# Fitting a nanobody to a viral DUF4326 protein

A tyrosine on a helix is the lone aromatic residue in a site otherwise made largely of aliphatic, sulfur-containing and acidic side chains. The site belongs to the target, a viral DUF4326 domain-containing protein, and the binder is a nanobody.

Target sequence: MEYITPVLINRHKGEFDVYIGRGTIWGNPHPIDPGQGISRQISIEMYREHLYKCLEDGTITVKDVLSLSGKRIGCSCSPLPCHGDVIIEVFNCIVEMLEE

Starting nanobody: QVQLQESGGGLVQAGGSLRLSCTTSGFTSGLYILSWFRQAPGEEREFVGEISSGVDKARYADSVKGRFTISRDNAKNTFYLQMNSLKTEDTAVYYCARRRILRLLKRDPSDYSPWGQGTQVTVSS

All structures and binding changes here come from a model that predicts the complex and rates its interface, not from measurement. Numbering is sequential along each chain rather than by an antibody scheme. Substitutions are always in the nanobody, whose binding loops are CDR1, CDR2 and CDR3.

## 1. Gly30Ala/Arg59Tyr/Arg98Ser

Gly30Ala/Arg59Tyr/Arg98Ser is predicted to bind worse than the starting design. Originally, Arg59 in CDR2 forms a salt bridge with target Glu100, while binder Gly30 and Arg98 graze target Glu56. Removing two positive charges near acidic residues may hurt, but the mutant cannot be placed reliably and no substitution is isolated.

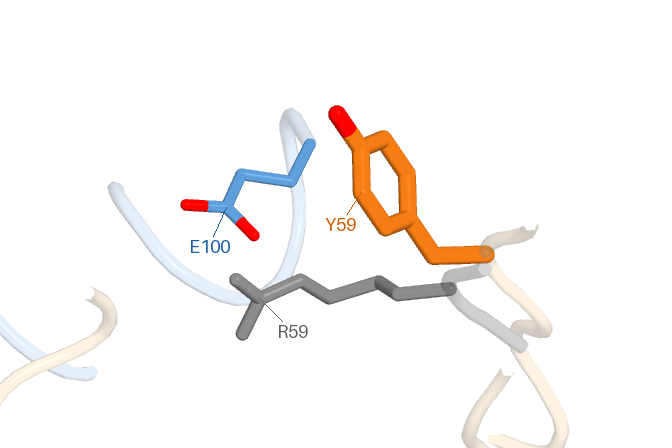
Arg59Tyr beside target Glu100, with the old side chain gray, the new one orange and the target blue. Dashes in these pictures mark polar contacts in a single prediction; the text counts only contacts that most of the models share.

## 2. Arg99Gly

Arg99Gly leaves predicted binding about the same, so the starting design stays. Neither residue at this CDR3 position keeps a steady hold on the target, which fits the result, although binder Leu104 loses contact with target Cys93.

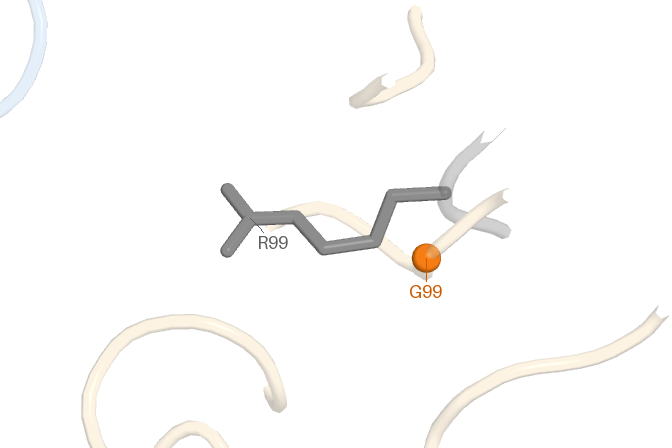
Arg99Gly, with no target residue near enough to draw.

## 3. Leu105Gly

With Leu105Gly, the modelled interaction gets much stronger, and this mutant becomes the best design so far. The CDR3 leucine rests against target Cys93, whereas glycine makes no lasting contact.

The nanobody shifts: its Gly30 gains a backbone hydrogen bond with target Glu56, its Leu31 packs against target Leu55, and its Arg59 bonds to the backbone of target Glu96. Some CDR2 packing is lost. Removing the side chain, or freeing the backbone, may let the whole binder settle better.

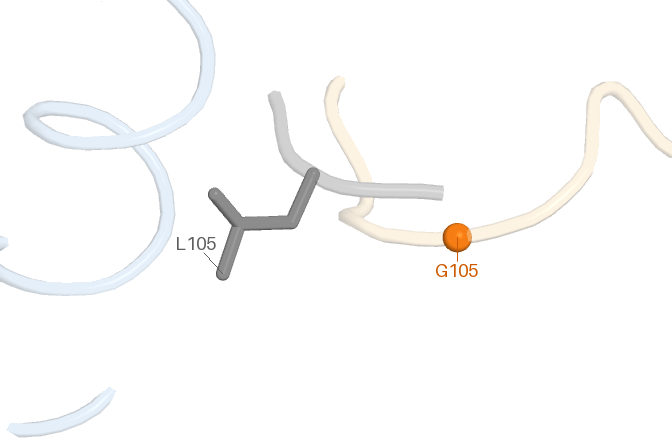
Leu105Gly, with the old binder laid onto the new pose and no target residue within drawing range.

## 4. Lys57Ile/Ile101Val/Leu102Ile

Lys57Ile/Ile101Val/Leu102Ile is far less likely to bind, by the model, than mutant 3. Beforehand, binder Lys57 brushes the target's C-terminal end, binder Ile101 leans on target Arg48, and binder Leu102 nestles among target Tyr52, Val90 and Cys93. Reshaping these CDR3 side chains may spoil their fit, but there is no dependable mutant pose to confirm it.

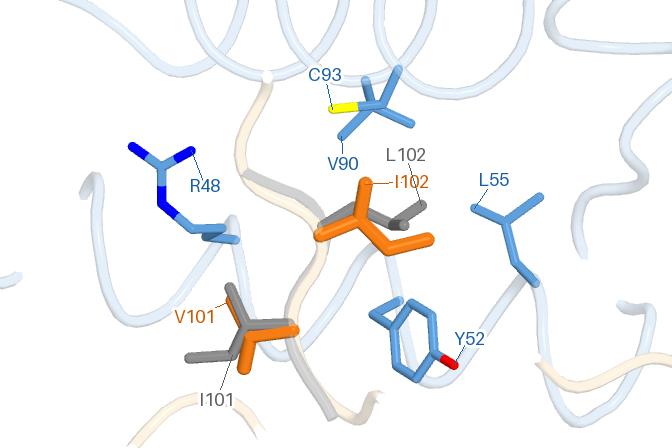
Ile101Val and Leu102Ile laid onto the earlier pose, near target Arg48, Tyr52, Val90 and Cys93.

## 5. Leu102Val

Leu102Val alone is predicted to bind much more weakly. Valine is shorter than leucine and branches nearer the backbone, so it probably cannot span target Tyr52, Val90 and Cys93. The model finds no convincing placement for the mutant.

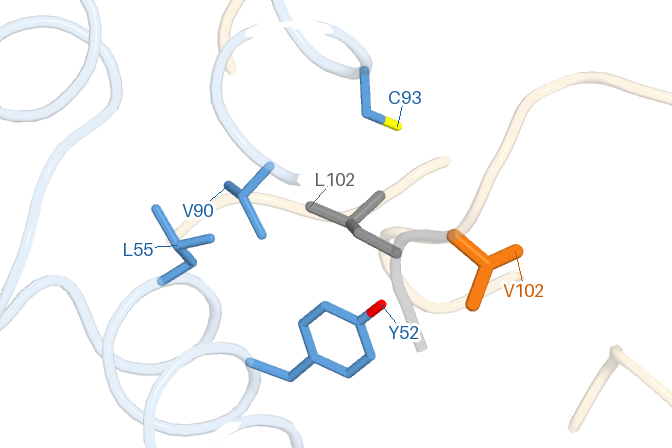
Leu102Val among target Tyr52, Leu55, Val90 and Cys93.

## 6. Thr28Arg/Leu31Met/Arg103Ala

The modelled interaction gets weaker with Thr28Arg/Leu31Met/Arg103Ala. In CDR1, Arg28 trades threonine's hydrogen bond to the backbone of target Glu56 for packing against target Asp57. Binder Met31 keeps the backbone bond to target Leu55 but stops packing against it. In CDR3, Ala103 gives up a salt bridge with target Glu45, while also removing a like charge near target Arg48. Any of the lost contacts could contribute.

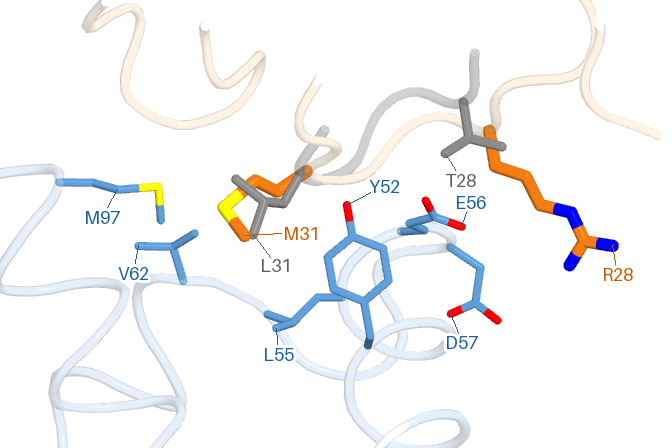
Thr28Arg and Leu31Met near target Leu55, Glu56, Asp57, Val62 and Met97.

## 7. Leu31Tyr

Leu31Tyr is predicted to bind about as well as mutant 3 and is not carried forward. The ring preserves packing against target Leu55 and Val62 and exchanges target Met97 for Ile94, while the backbone adds a bond to target Glu56. This hydrophobic patch apparently has room for a larger residue without rewarding it.

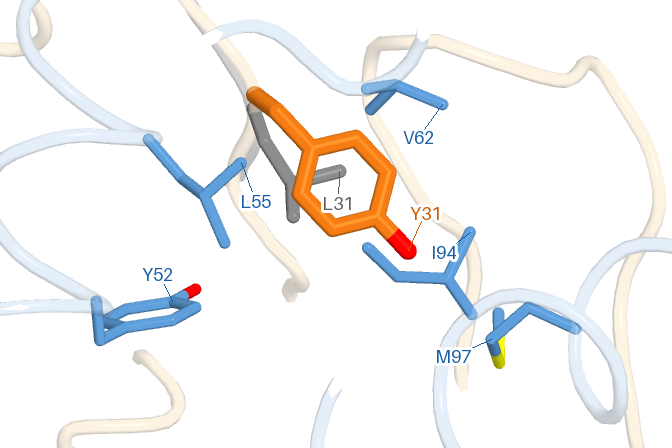
Leu31Tyr against target Leu55, Val62, Ile94 and Met97.

## 8. Lys57Arg/Arg100Lys/Leu104Pro

Lys57Arg/Arg100Lys/Leu104Pro is predicted to bind more tightly and replaces mutant 3 as the best design so far. Where lysine only skims the surface, binder Arg57 packs against target Leu98 and Glu100, bonding to the backbone of the first and forming a salt bridge with the second. Arginine's broad guanidinium group suits such double duty.

Binder Lys100, like its predecessor, just reaches target Tyr52. Binder Pro104 retains packing against target Glu89, Asn92 and Cys93 and may stiffen CDR3, though leucine's backbone bond to that glutamate is lost. Nearby, binder Leu102 and Gly105 gain backbone bonds to target Tyr52 and Glu96, respectively, and the leucine leaves target Val90 and Cys93. No single substitution can take the credit.

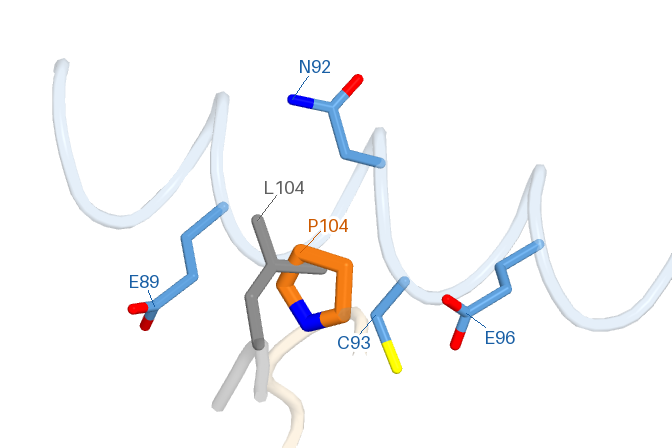
Leu104Pro beside target Glu89, Asn92, Cys93 and Glu96.

## 9. Gly30Ala

Gly30Ala is predicted to bind far worse than mutant 8. Its backbone bond with target Glu56 survives, but binder Thr28 loses its own bond to that residue. CDR1 may lie so close to the target that even a methyl group disturbs it.

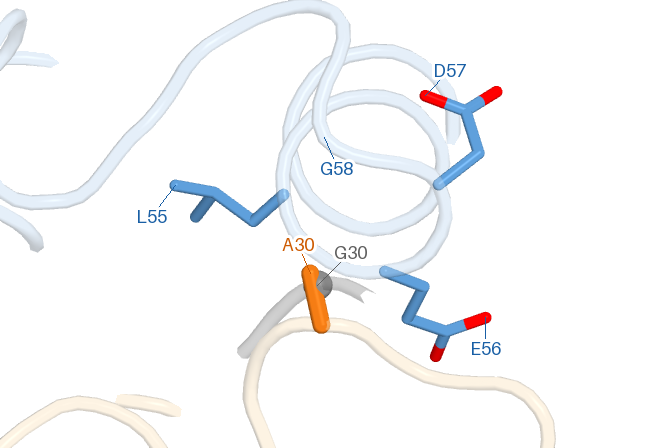
Gly30Ala next to target Leu55, Glu56, Asp57 and Gly58.

## 10. Gly30Ser/Ser52Tyr/Pro104Leu

By the model, Gly30Ser/Ser52Tyr/Pro104Leu is much less likely to bind. It adds a side chain beside target Glu56, puts a bulky ring where serine grazes target Met97, and removes the proline lying against target Cys93. Crowding and a looser CDR3 are plausible causes, but the new contacts are too uncertain to read.

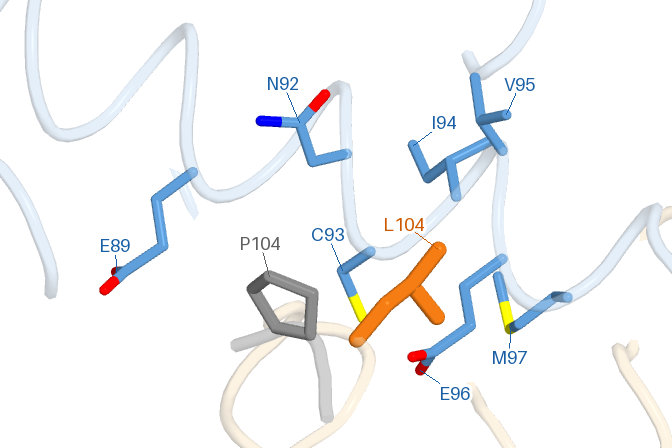
Pro104Leu laid onto the earlier pose, near target Glu89, Asn92, Cys93 and Glu96.

## 11. Glu50Asp/Arg57Lys/Arg59Trp

Glu50Asp/Arg57Lys/Arg59Trp, all in CDR2, greatly weakens the modelled interaction. Binder Lys57 still bonds to the backbone of target Leu98 but lacks the salt bridge with target Glu100. Binder Trp59 loses arginine's packing against target Met97, and the shorter Asp50 no longer reaches that methionine. The loop's hold on the target's tail seems to loosen.

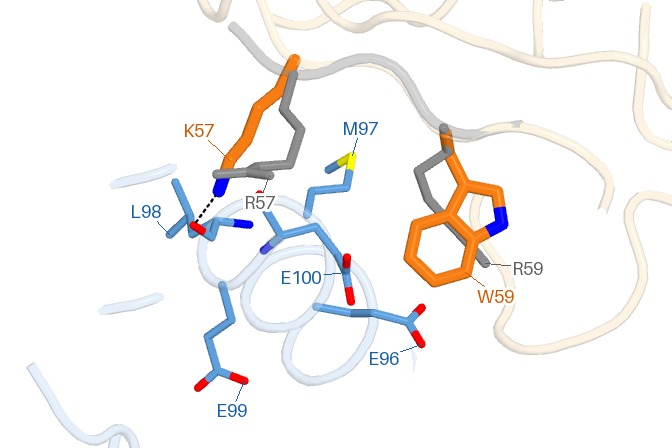
Arg57Lys and Arg59Trp near target Glu96 through Glu100, with the old binder laid onto the new pose.

## 12. Ile33Tyr/Arg57Lys/Pro104Arg

Predicted binding is far worse for Ile33Tyr/Arg57Lys/Pro104Arg. Each loop has a contact residue replaced: Ile33 against target Met97, Arg57 at target Glu100, and Pro104 over target Cys93. Without a trustworthy mutant structure, the cause stays open.

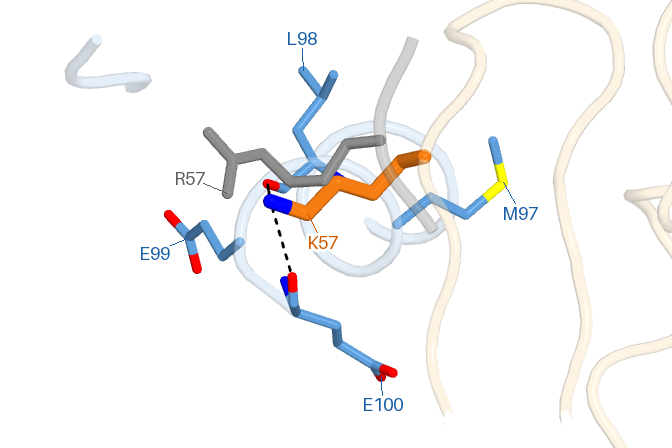
Arg57Lys beside target Met97, Leu98, Glu99 and Glu100.

## 13. Ile101Leu

Ile101Leu is predicted to bind much more weakly. Isoleucine only brushes target Tyr52, while leucine packs against target Arg48 and Glu49. However, the binder loses the bond from Leu102 to target Tyr52, along with packing of Arg103 on target Glu89 and of Pro104 on target Asn92. The new contacts may pull CDR3 out of a better arrangement.

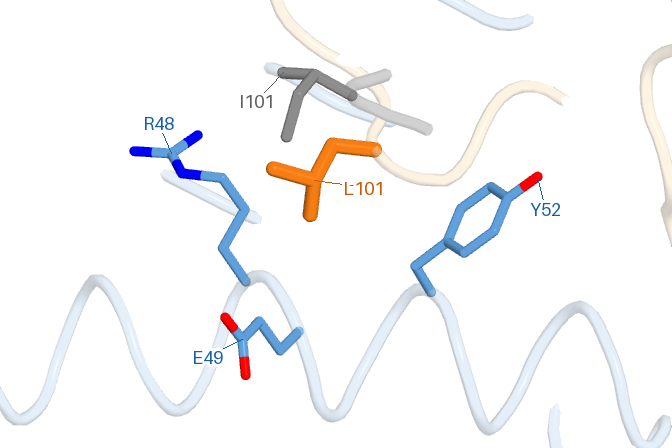
Ile101Leu near target Arg48, Glu49 and Tyr52.

## 14. Leu31His

Leu31His makes the modelled interaction far weaker. Histidine still packs against target Leu55 and Val62 and adds a backbone bond to target Glu56, but CDR3 suffers the same losses as in mutant 13. Since tyrosine is tolerated in an earlier background, histidine's greater polarity is a likelier problem than its ring.

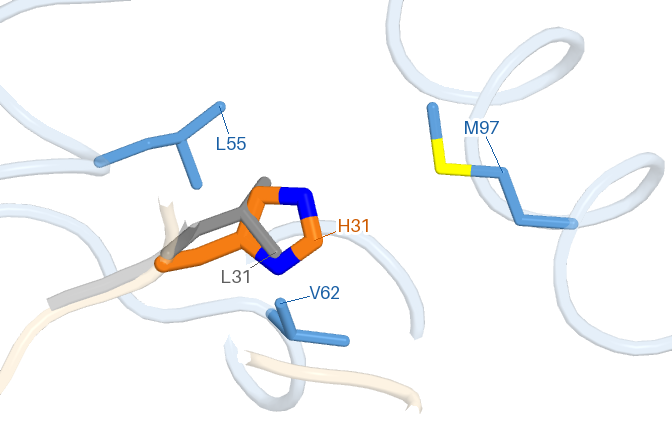
Leu31His against target Leu55, Val62 and Met97.

## 15. Leu31Ile

Leu31Ile is much less likely to bind, by the model. Isoleucine keeps both the backbone bond to target Leu55 and the packing against target Leu55 and Val62, so the contacts do not explain the drop.

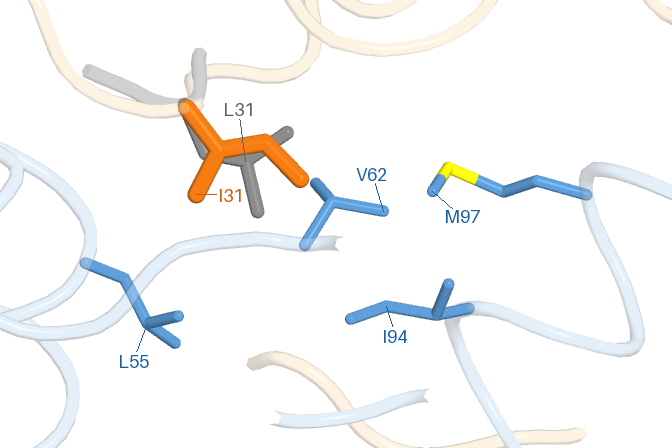
Leu31Ile among target Leu55, Val62, Ile94 and Met97.

## 16. Pro104His

With Pro104His, the nanobody is predicted to bind far worse. Histidine stays against target Asn92 and Cys93 but swaps packing on target Glu89 for a backbone bond. Further away, CDR2 loses packing against target Met97 and Leu98, suggesting that proline helps position more than its own loop.

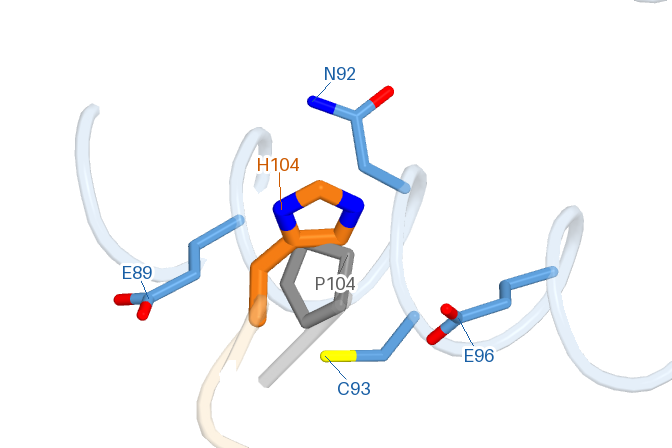
Pro104His beside target Glu89, Asn92, Cys93 and Glu96.

## 17. Gly30Ser/Ser52Ala/Arg107Lys

The modelled interaction gets much weaker with Gly30Ser/Ser52Ala/Arg107Lys. Yet binder Ser30 adds a bond to the backbone of target Leu55, binder Ala52 packs against target Met97, and binder Lys107 preserves the salt bridge with target Glu96. These contacts offer no explanation, though every mutant that replaces Gly30 fares worse.

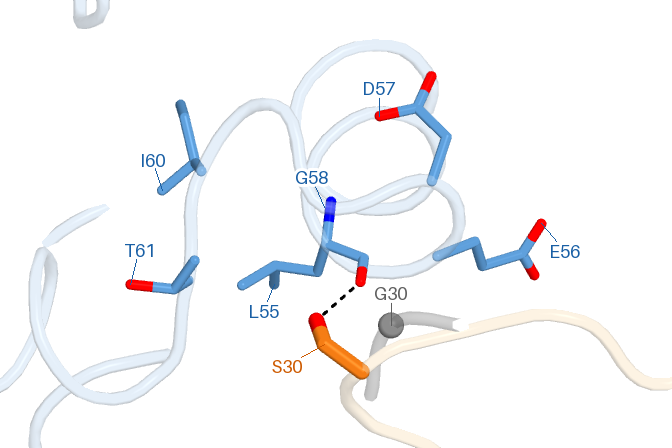
Gly30Ser next to target Leu55, Glu56, Asp57 and Gly58.

## The resulting design and what the target wants

Mutant 8 is the best overall, carrying Lys57Arg/Arg100Lys/Leu104Pro/Leu105Gly. It is predicted to bind far better than the start, with moderate confidence in the modelled interface.

Final nanobody: QVQLQESGGGLVQAGGSLRLSCTTSGFTSGLYILSWFRQAPGEEREFVGEISSGVDRARYADSVKGRFTISRDNAKNTFYLQMNSLKTEDTAVYYCARRKILRPGKRDPSDYSPWGQGTQVTVSS

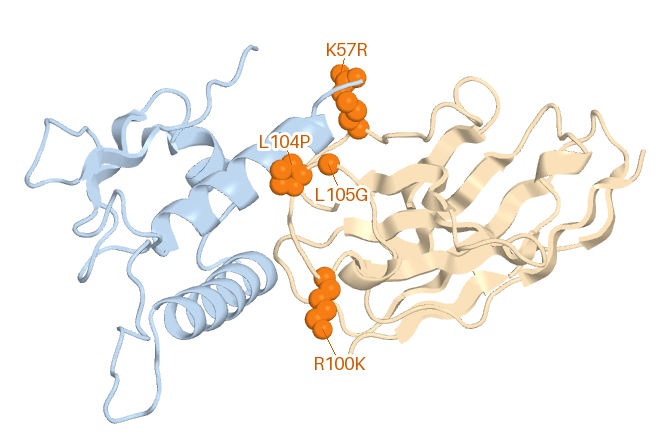
The final complex, with the target pale blue, the binder pale orange and side chains that differ from the start as orange spheres.

In CDR1, the predictions favor a close backbone fit to target Leu55 and Glu56, with Thr28 as a hydrogen-bonding partner, glycine at position 30, and leucine or tyrosine at 31 against target Val62. Around target Met97 and Leu98, they favor packing by binder Ile33, Val55 and Arg59. Binder arginines 57, 98, 103 and 107 pair with target Glu100, Glu56, Glu89 and Glu96, respectively, though none is tested alone.

In CDR3, the predictions favor isoleucine at 101, leucine at 102 against target Tyr52, proline at 104 over target Cys93, and glycine rather than leucine at 105. They argue against a side chain at binder position 30, histidine at 31 or 104, and valine at 102. Even exchanging leucine and isoleucine, at 31 or 101, sharply weakens predicted binding, so shape appears to matter here as well as hydrophobicity.